Sequence changes in a minibinder against UPF0102 protein ET996_03845

The target was UPF0102 protein ET996_03845 from Actinomycetes.

Target sequence: MCARRWQMTHGVSDRRETGVSGEDIAAVHLARRGWLIVARNWRCRSGEIDIIARDPDGVLVVVEVKTRRGLGFGDPLESLTYAKVRRLKGLAMEWVRSQEDAVGPVRLDAIGVLLDADAAPRLRHVRNLEQP

Starting binder sequence: SFVAVVMAELAKDENPTDEEERDYLERVLNMLIVDYLQRNGANLTAKEVAKMFKEFKKEAEKYGNDELLKMIDEQYDKVMAQ

The two are predicted to dock like this:
Amino acid sequence: MCARRWQMTHGVSDRRETGVSGEDIAAVHLARRGWLIVARNWRCRSGEIDIIARDPDGVLVVVEVKTRRGLGFGDPLESLTYAKVRRLKGLAMEWVRSQEDAVGPVRLDAIGVLLDADAAPRLRHVRNLEQP
Amino acid sequence: SFVAVVMAELAKDENPTDEEERDYLERVLNMLIVDYLQRNGANLTAKEVAKMFKEFKKEAEKYGNDELLKMIDEQYDKVMAQ
Repeated sequence: MCARRWQMTHGVSDRRETGVSGEDIAAVHLARRGWLIVARNWRCRSGEIDIIARDPDGVLVVVEVKTRRGLGFGDPLESLTYAKVRRLKGLAMEWVRSQEDAVGPVRLDAIGVLLDADAAPRLRHVRNLEQP
Repeated sequence: SFVAVVMAELAKDENPTDEEERDYLERVLNMLIVDYLQRNGANLTAKEVAKMFKEFKKEAEKYGNDELLKMIDEQYDKVMAQ
């Protein structure tokens, strides 16, 4: 069931109603910096990948987005544990296996988005989560 | 809506006439196409492309930015030529 890109993952293509999500903000942020979005909210039986993209050097990157509202200096990425990074790697490998052509190695990144009703959103982009 | 977010962001660019800004617009419109395909399946017909770009222009028209509308039309032509 996860062998096809989007037709088999979650047939419910329910509309996102009206709000701006942290994931939307992250996607625009990446596009502004030369990234090409390949897929968003890719699902398989094991879970979901928030963003799959190619960075400006052409590297394929799986991006986990964490959003938090109302925190002054809180880091949305504090919840990103070793176990969650391992799980994300597994999802990345599932996506790689579902591709018709070889896609090469995949890097794991995270983006924290802090939303505040009275200020512009703040973002932190942590590259290469598997890096020591 | 994500289209609305994107068009608001693009409309902030007062003179998107240089090559870097045109490349950015192309990346962003391609991102909107990816989003559409995931919501509606992998069926990208000429009718669906026309429908997508009608929505893009409708959102962009809210900002009175004639250059943005022209760039959207140019991208439509590129997509339809494929």

All structures were modelled, and every statement about binding rests on a computed assessment of the interface, not on a measurement.

The first mutant carried Gln38Arg in the binder's second helix, where the glutamine lay against target Arg40 and hydrogen-bonded to its backbone. It came out behind the starting design in the prediction, with no reliable placement on the target. A positive charge beside Arg40 was probably unwelcome, and the starting design remained the parent.

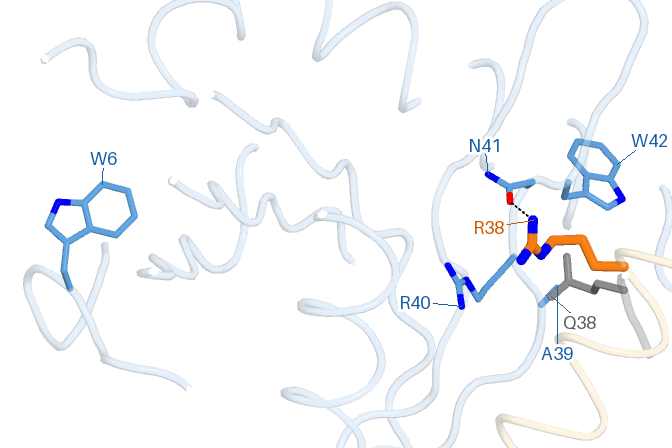
Gln38Arg near target Trp6 and Ala39 to Trp42, with the old side chain in gray, the new one in orange and target residues in blue. The close-ups each come from a single predicted structure, whose polar contacts are dashed; only those that persist from model to model count as bonds in the text.

Tyr24Phe was combined with Ala42Ile. Binder Tyr24, in the second helix, rested on target Ala31 and Arg32, while Ala42 lay in a loop without steady target contact. The prediction put this mutant behind the parent. Its binding position was uncertain, and the effects of losing the hydroxyl and enlarging the loop residue could not be separated.

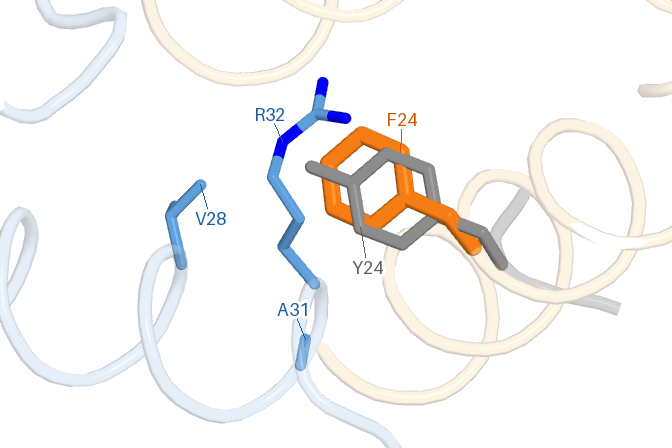
Tyr24Phe with target Val28, Ala31 and Arg32.

Val5Ala, Met31Asn and Arg39Lys were made together. In the binder's first helix Val5 touched target Val20; in the second, Met31 covered target Ala27, Val28 and Ile37, and Arg39 had no regular partner. This mutant came out far behind in the prediction and lacked a well-defined complex. A short polar amide would be a poor match for that nonpolar patch, although trimming Val5 may also have contributed.

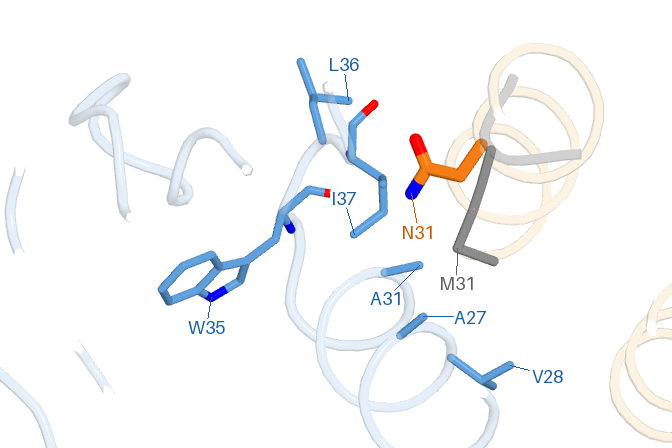
Met31Asn, overlaid on the parent's pose, with target Ala27, Val28, Ala31 and Trp35 to Ile37.

Another mutant combined Arg27Lys, Leu37Met and Ala42Val. Of these binder residues only Arg27, in the second helix, held the target steadily, hydrogen-bonding to the backbone of Ala31 and lying against Gly34. The prediction left it far behind the parent, without a dependable docking position. Lysine may not have reproduced the reach and hydrogen bonding of arginine, but none of the changes was isolated.

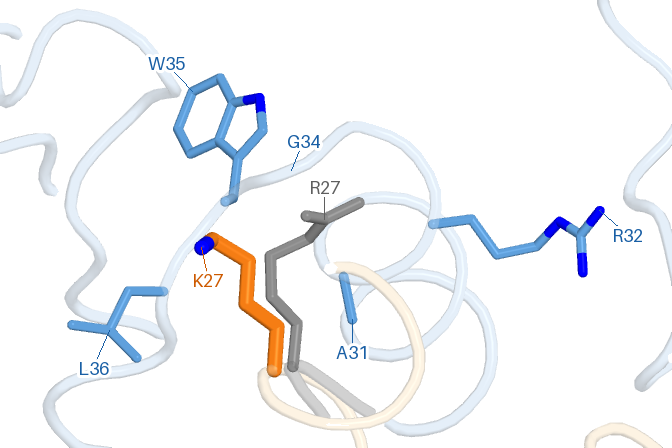
Arg27Lys with target Ala31, Arg32 and Gly34 to Leu36.

Met31Ile alone altered the binder side chain over target Ala27, Val28 and Ile37. It came out far ahead in the prediction and became the parent. Isoleucine kept the same partners, so this stiffer, branched side chain probably fitted the nonpolar patch better than flexible methionine. Elsewhere, binder Val5 reached target Glu17 and binder Val34 reached target Arg40. The gain came even though binder Gln38 lost its backbone hydrogen bond and binder Asp35 moved near the like-charged target Asp24.

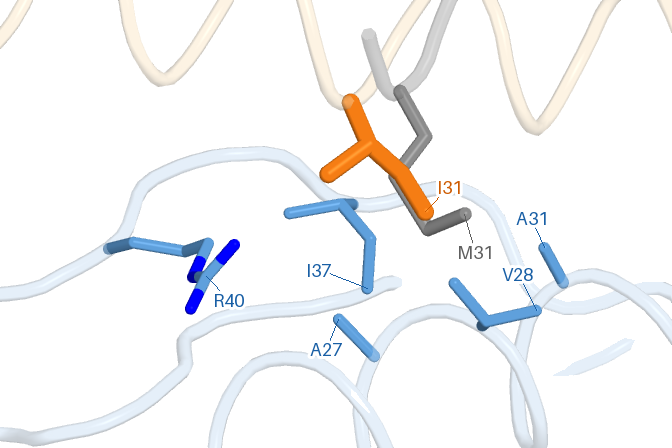
Met31Ile with target Ala27, Val28, Ala31, Ile37 and Arg40.

Val5Lys and Gln38Tyr were then introduced. Binder Val5 now touched target Glu17 and Val20, and binder Gln38 lay against target Asn41. The pair fell far behind in the prediction, and the model could not settle on an arrangement. Either a charge in place of a small nonpolar contact or a bulky ring at the end of the second helix could have been responsible.

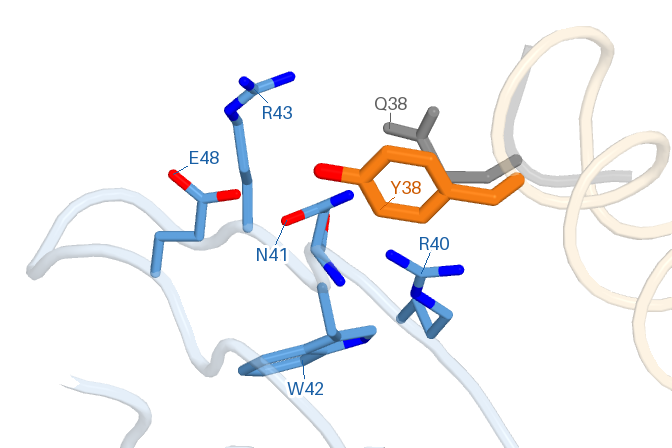
Gln38Tyr, overlaid on the parent's pose, with target Arg40 to Arg43 and Glu48.

Asn30Thr changed a second-helix binder residue that lay against target Leu36 and hydrogen-bonded to the backbone of Ile37. This mutant came out far behind in the prediction, with no trustworthy pose. Threonine is polar, but its shorter, branched side chain probably could not replace the amide's bond to the target strand.

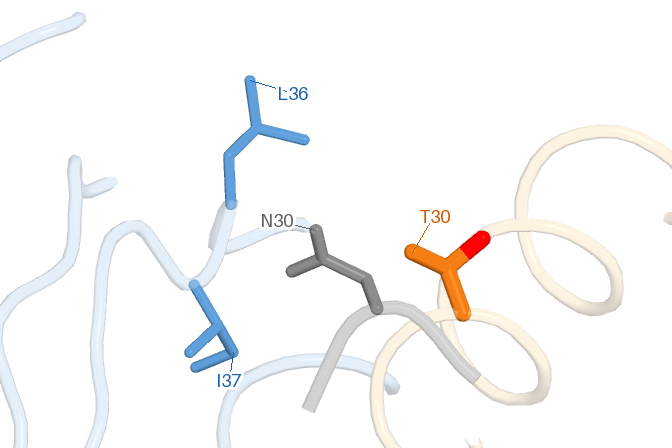
Asn30Thr with target Leu36 and Ile37.

Val6Pro was paired with Arg27Gly. Binder Val6 only grazed target Val12, whereas Arg27 still bonded to the backbone of target Ala31 and touched Gly34. In the prediction the mutant finished far behind, and its placement was unresolved. Proline and glycine both tend to destabilize helices, and glycine also removed the hydrogen-bonding side chain, so fold and interface may both have suffered.

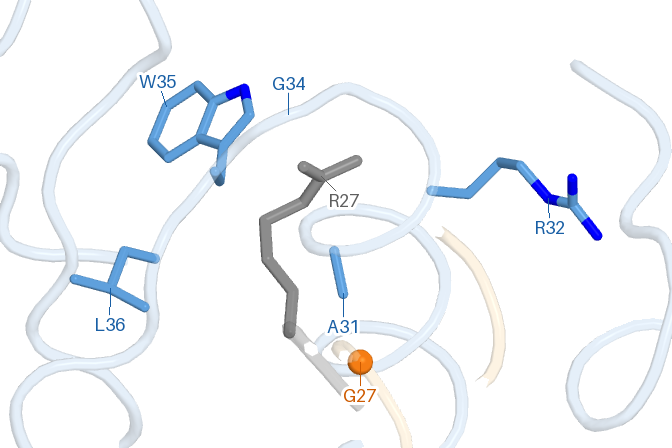
Arg27Gly, overlaid on the parent's pose, with target Ala31, Arg32 and Gly34 to Leu36.

Asn30Gln lengthened the binder side chain that met target Leu36 and the backbone of Ile37. It was predicted to be far behind the parent, and no convincing complex emerged. Since glutamine kept the amide and added only a methylene, this result and the threonine one suggested that the site depended on asparagine's exact reach.

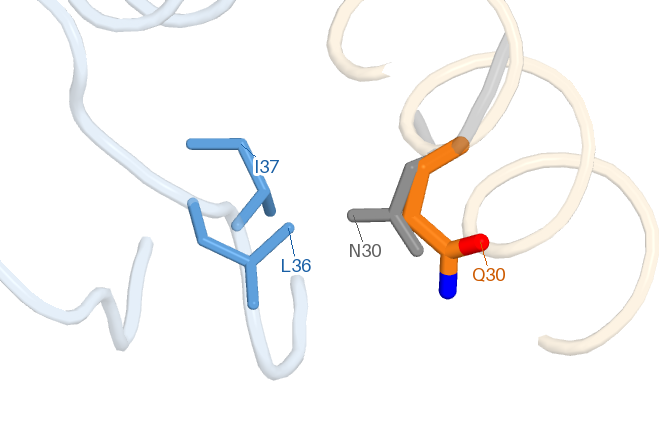
Asn30Gln with target Leu36 and Ile37.

Glu9Trp and Gln38Leu came together. In this parent, binder Glu9 in the first helix touched target Gly11 and Val12 and formed a salt bridge with Arg15, while binder Gln38 touched target Asn41. The prediction placed the mutant far behind, with an uncertain binding mode. Both changes put hydrophobic groups beside polar partners, and losing the salt bridge was a plausible part of the cost.

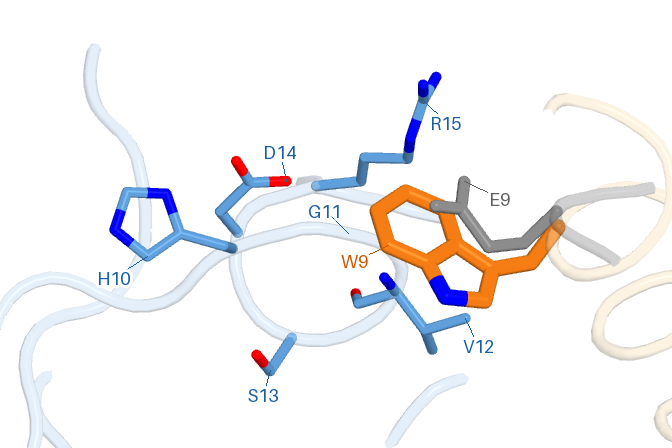
Glu9Trp, overlaid on the parent's pose, with target His10 to Arg15.

Tyr24Phe was next paired with Asp77Glu. Binder Tyr24 rested on target Ala31 and Arg32, and Asp77, in the fourth helix, had no steady contact. This mutant came out far ahead in the prediction and became the parent. Phe24 added target Val28 to its partners, while Glu77 stayed out of steady contact. The binder shifted, with Val5 leaving target Glu17 and Val20 for Ile25 and Val28, and Val6 also reaching Val28. A tighter nonpolar cluster around Val28 was a likely explanation. However, Tyr24Phe had come out behind with Ala42Ile in the Met31 background, so any benefit depended on context and could not be assigned to it alone.

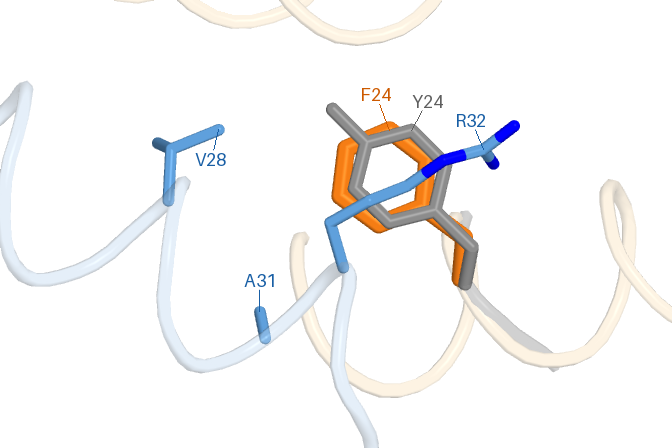
Tyr24Phe with target Val28, Ala31 and Arg32.

Pro16Ile changed a binder loop residue that just brushed target Arg32. It dropped far behind the parent in the prediction. Ile16 found no steady partner, and the binder moved so that Val5 returned to target Val20, Val5 and Val6 lost Val28, and Val5 also lost Ile25. Removing the rigid proline may have loosened the loop that positioned the first helix in this background.

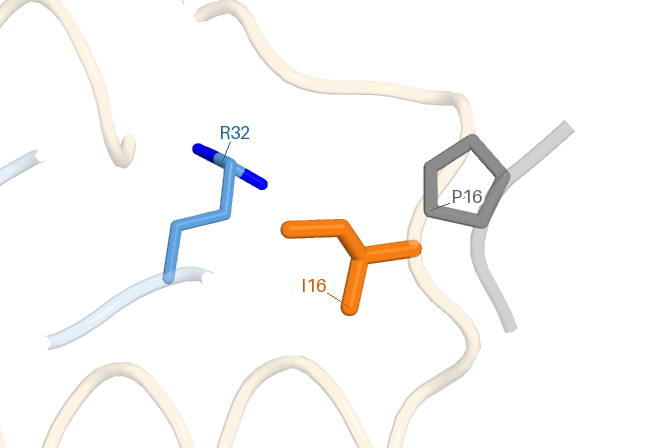
Pro16Ile with target Arg32.

Val34Ile and Asp35Ala altered neighbours in the binder's second helix. Val34 lay along target Ile37, Val38, Ala39 and Arg40, and Asp35 formed a salt bridge with Arg40 while sitting close to target Asp24. The mutant came out far behind in the prediction and could not be placed reliably. Any relief of repulsion from Asp24 was apparently outweighed by the lost salt bridge, crowding by isoleucine, or both.

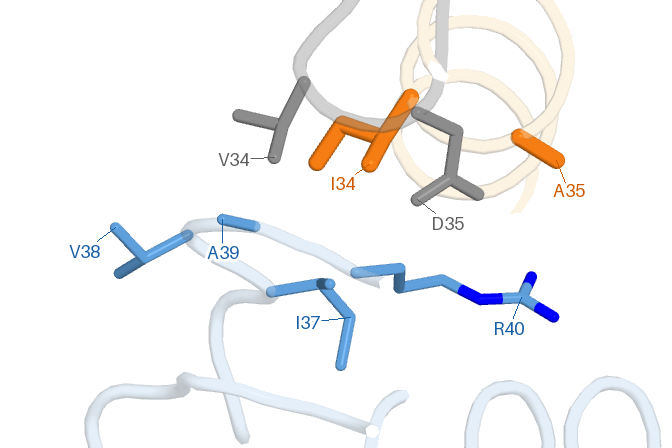
Val34Ile and Asp35Ala with target Ile37 to Arg40.

Ser1Arg replaced the binder's N-terminal residue, which lightly touched target Glu17 and Val20. The prediction put it far behind. Arg1 only skimmed target Gly19 and Val20, forming no salt bridge with Glu17. Binder Asp13 lost its packing against target Arg32, and binder Val34 lost target Ile37. These modest differences did not clearly explain so large a drop.

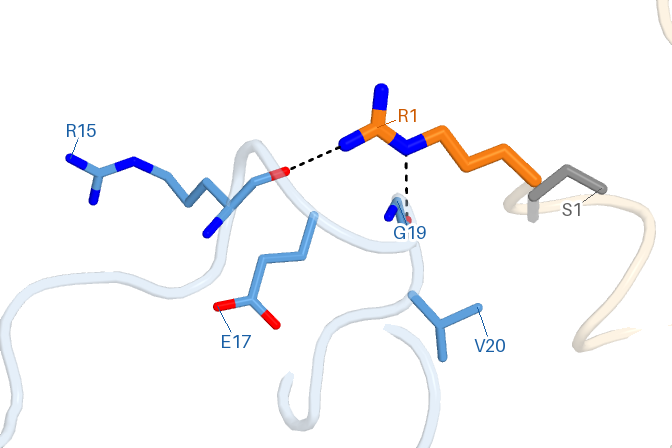
Ser1Arg with target Arg15, Glu17, Gly19 and Val20.

Phe2Leu changed a first-helix binder residue that rested on target Asp24 and Val28. It came out about level in the prediction, and the parent was retained. Leu2 kept both partners, although the binder shifted, Asp13 ceased packing against target Arg32, and Ile31 lost target Val28. A nonpolar side chain appeared sufficient here without an aromatic ring.

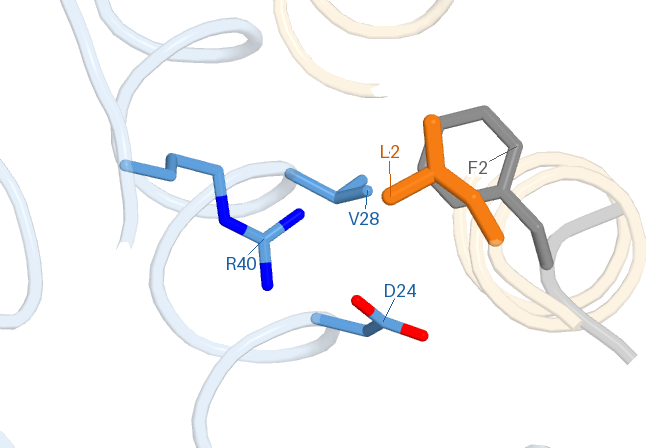
Phe2Leu with target Asp24, Val28 and Arg40.

Glu20Tyr, Phe24Asp and Gln38Leu were combined. Binder Glu20 made only glancing contact with target Arg32, Phe24 covered target Val28, Ala31 and Arg32, and Gln38 now hydrogen-bonded to the backbone of target Asn41. This mutant ended far behind in the prediction, with no credible docked structure. Aspartate would put a charge against a largely nonpolar surface and leucine could not make the side-chain hydrogen bond, though the share of each change was unknown.

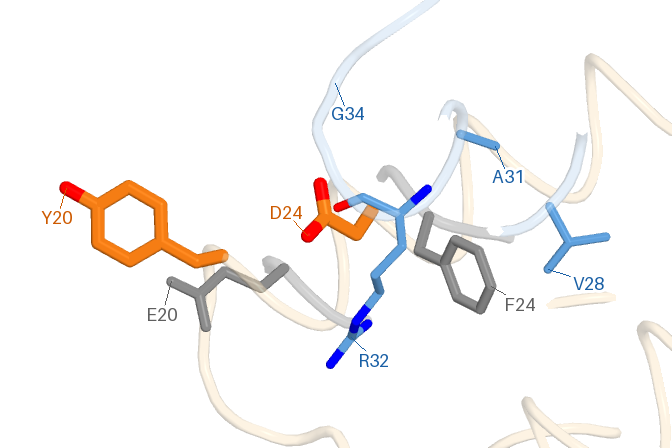
Phe24Asp and Glu20Tyr, overlaid on the parent's pose, with target Val28, Ala31, Arg32 and Gly34.

Phe2Leu and Pro16Ile were brought together with Leu69Val. Binder Phe2 touched target Asp24 and Val28, Pro16 brushed target Arg32, and Leu69, in the fourth helix, had no steady target contact. The mutant came out ahead in the prediction and became the parent. Leu2 kept its partners, Ile16 now rested against Arg32, and Val69 had no steady partner. As with Phe2Leu alone, Asp13 lost its packing against Arg32 and Ile31 lost Val28. Because Phe2Leu alone had been neutral and Pro16Ile alone far behind, the gain probably reflected an interplay between changes or an indirect effect of Leu69Val, which was never tested alone.

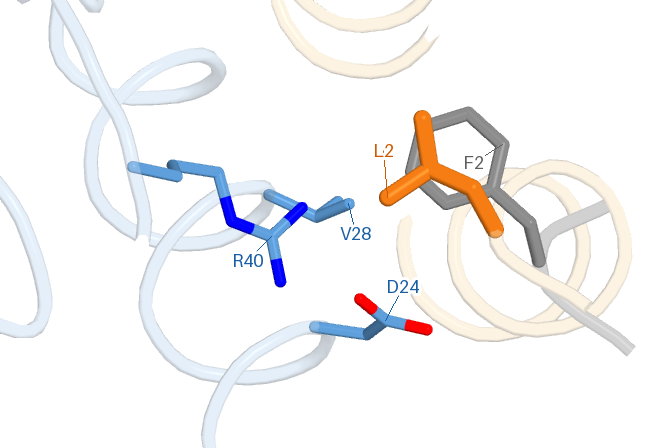
Phe2Leu with target Asp24, Val28 and Arg40.

That mutant was the best design overall, far ahead of the start in the prediction and with a confidently modelled interface. It carried Phe2Leu, Pro16Ile, Tyr24Phe, Met31Ile, Leu69Val and Asp77Glu.

Final binder sequence: SLVAVVMAELAKDENITDEEERDFLERVLNILIVDYLQRNGANLTAKEVAKMFKEFKKEAEKYGNDELVKMIDEQYEKVMAQ

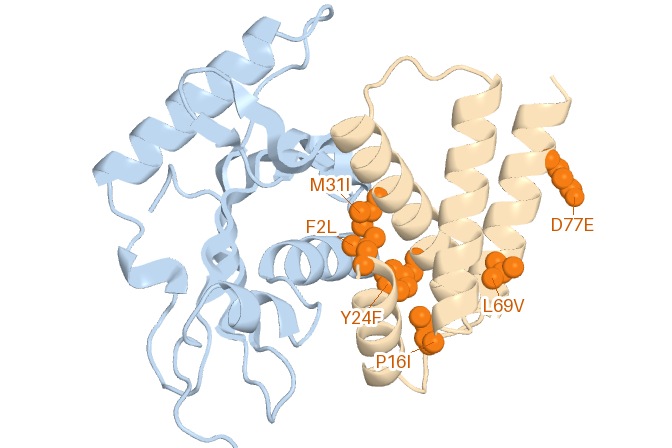
The final complex, with the target in pale blue, the binder in pale orange and the side chains that differ from the start as orange spheres.

The predictions favored nonpolar cover for the target helix and its neighbouring strand. Binder Leu2, Val5, Val6 and Phe24 gathered around target Val28, Ile31 lay on target Ala27 and Ile37, and Val34 met target Val38 and Ala39. Isoleucine at binder position 31 was the clearest individual gain, and position 2 accepted leucine or phenylalanine.

Around this core, the predictions favored keeping the polar residues that bonded to the target backbone: Arg27 to Ala31, Asn30 to Ile37 and Gln38 to Asn41, with the evidence strongest for Asn30. Acidic binder residues complemented the target's arginines, with Glu9 paired to Arg33, Asp13 to Arg32 and Asp35 to Arg40. The predictions argued against arginine at binder positions 1 and 38, threonine or glutamine at 30, and Pro16Ile on its own. Less certainly, because those changes came in groups, they also disfavored polar or charged replacements in the nonpolar core and proline or glycine in the contacting helices.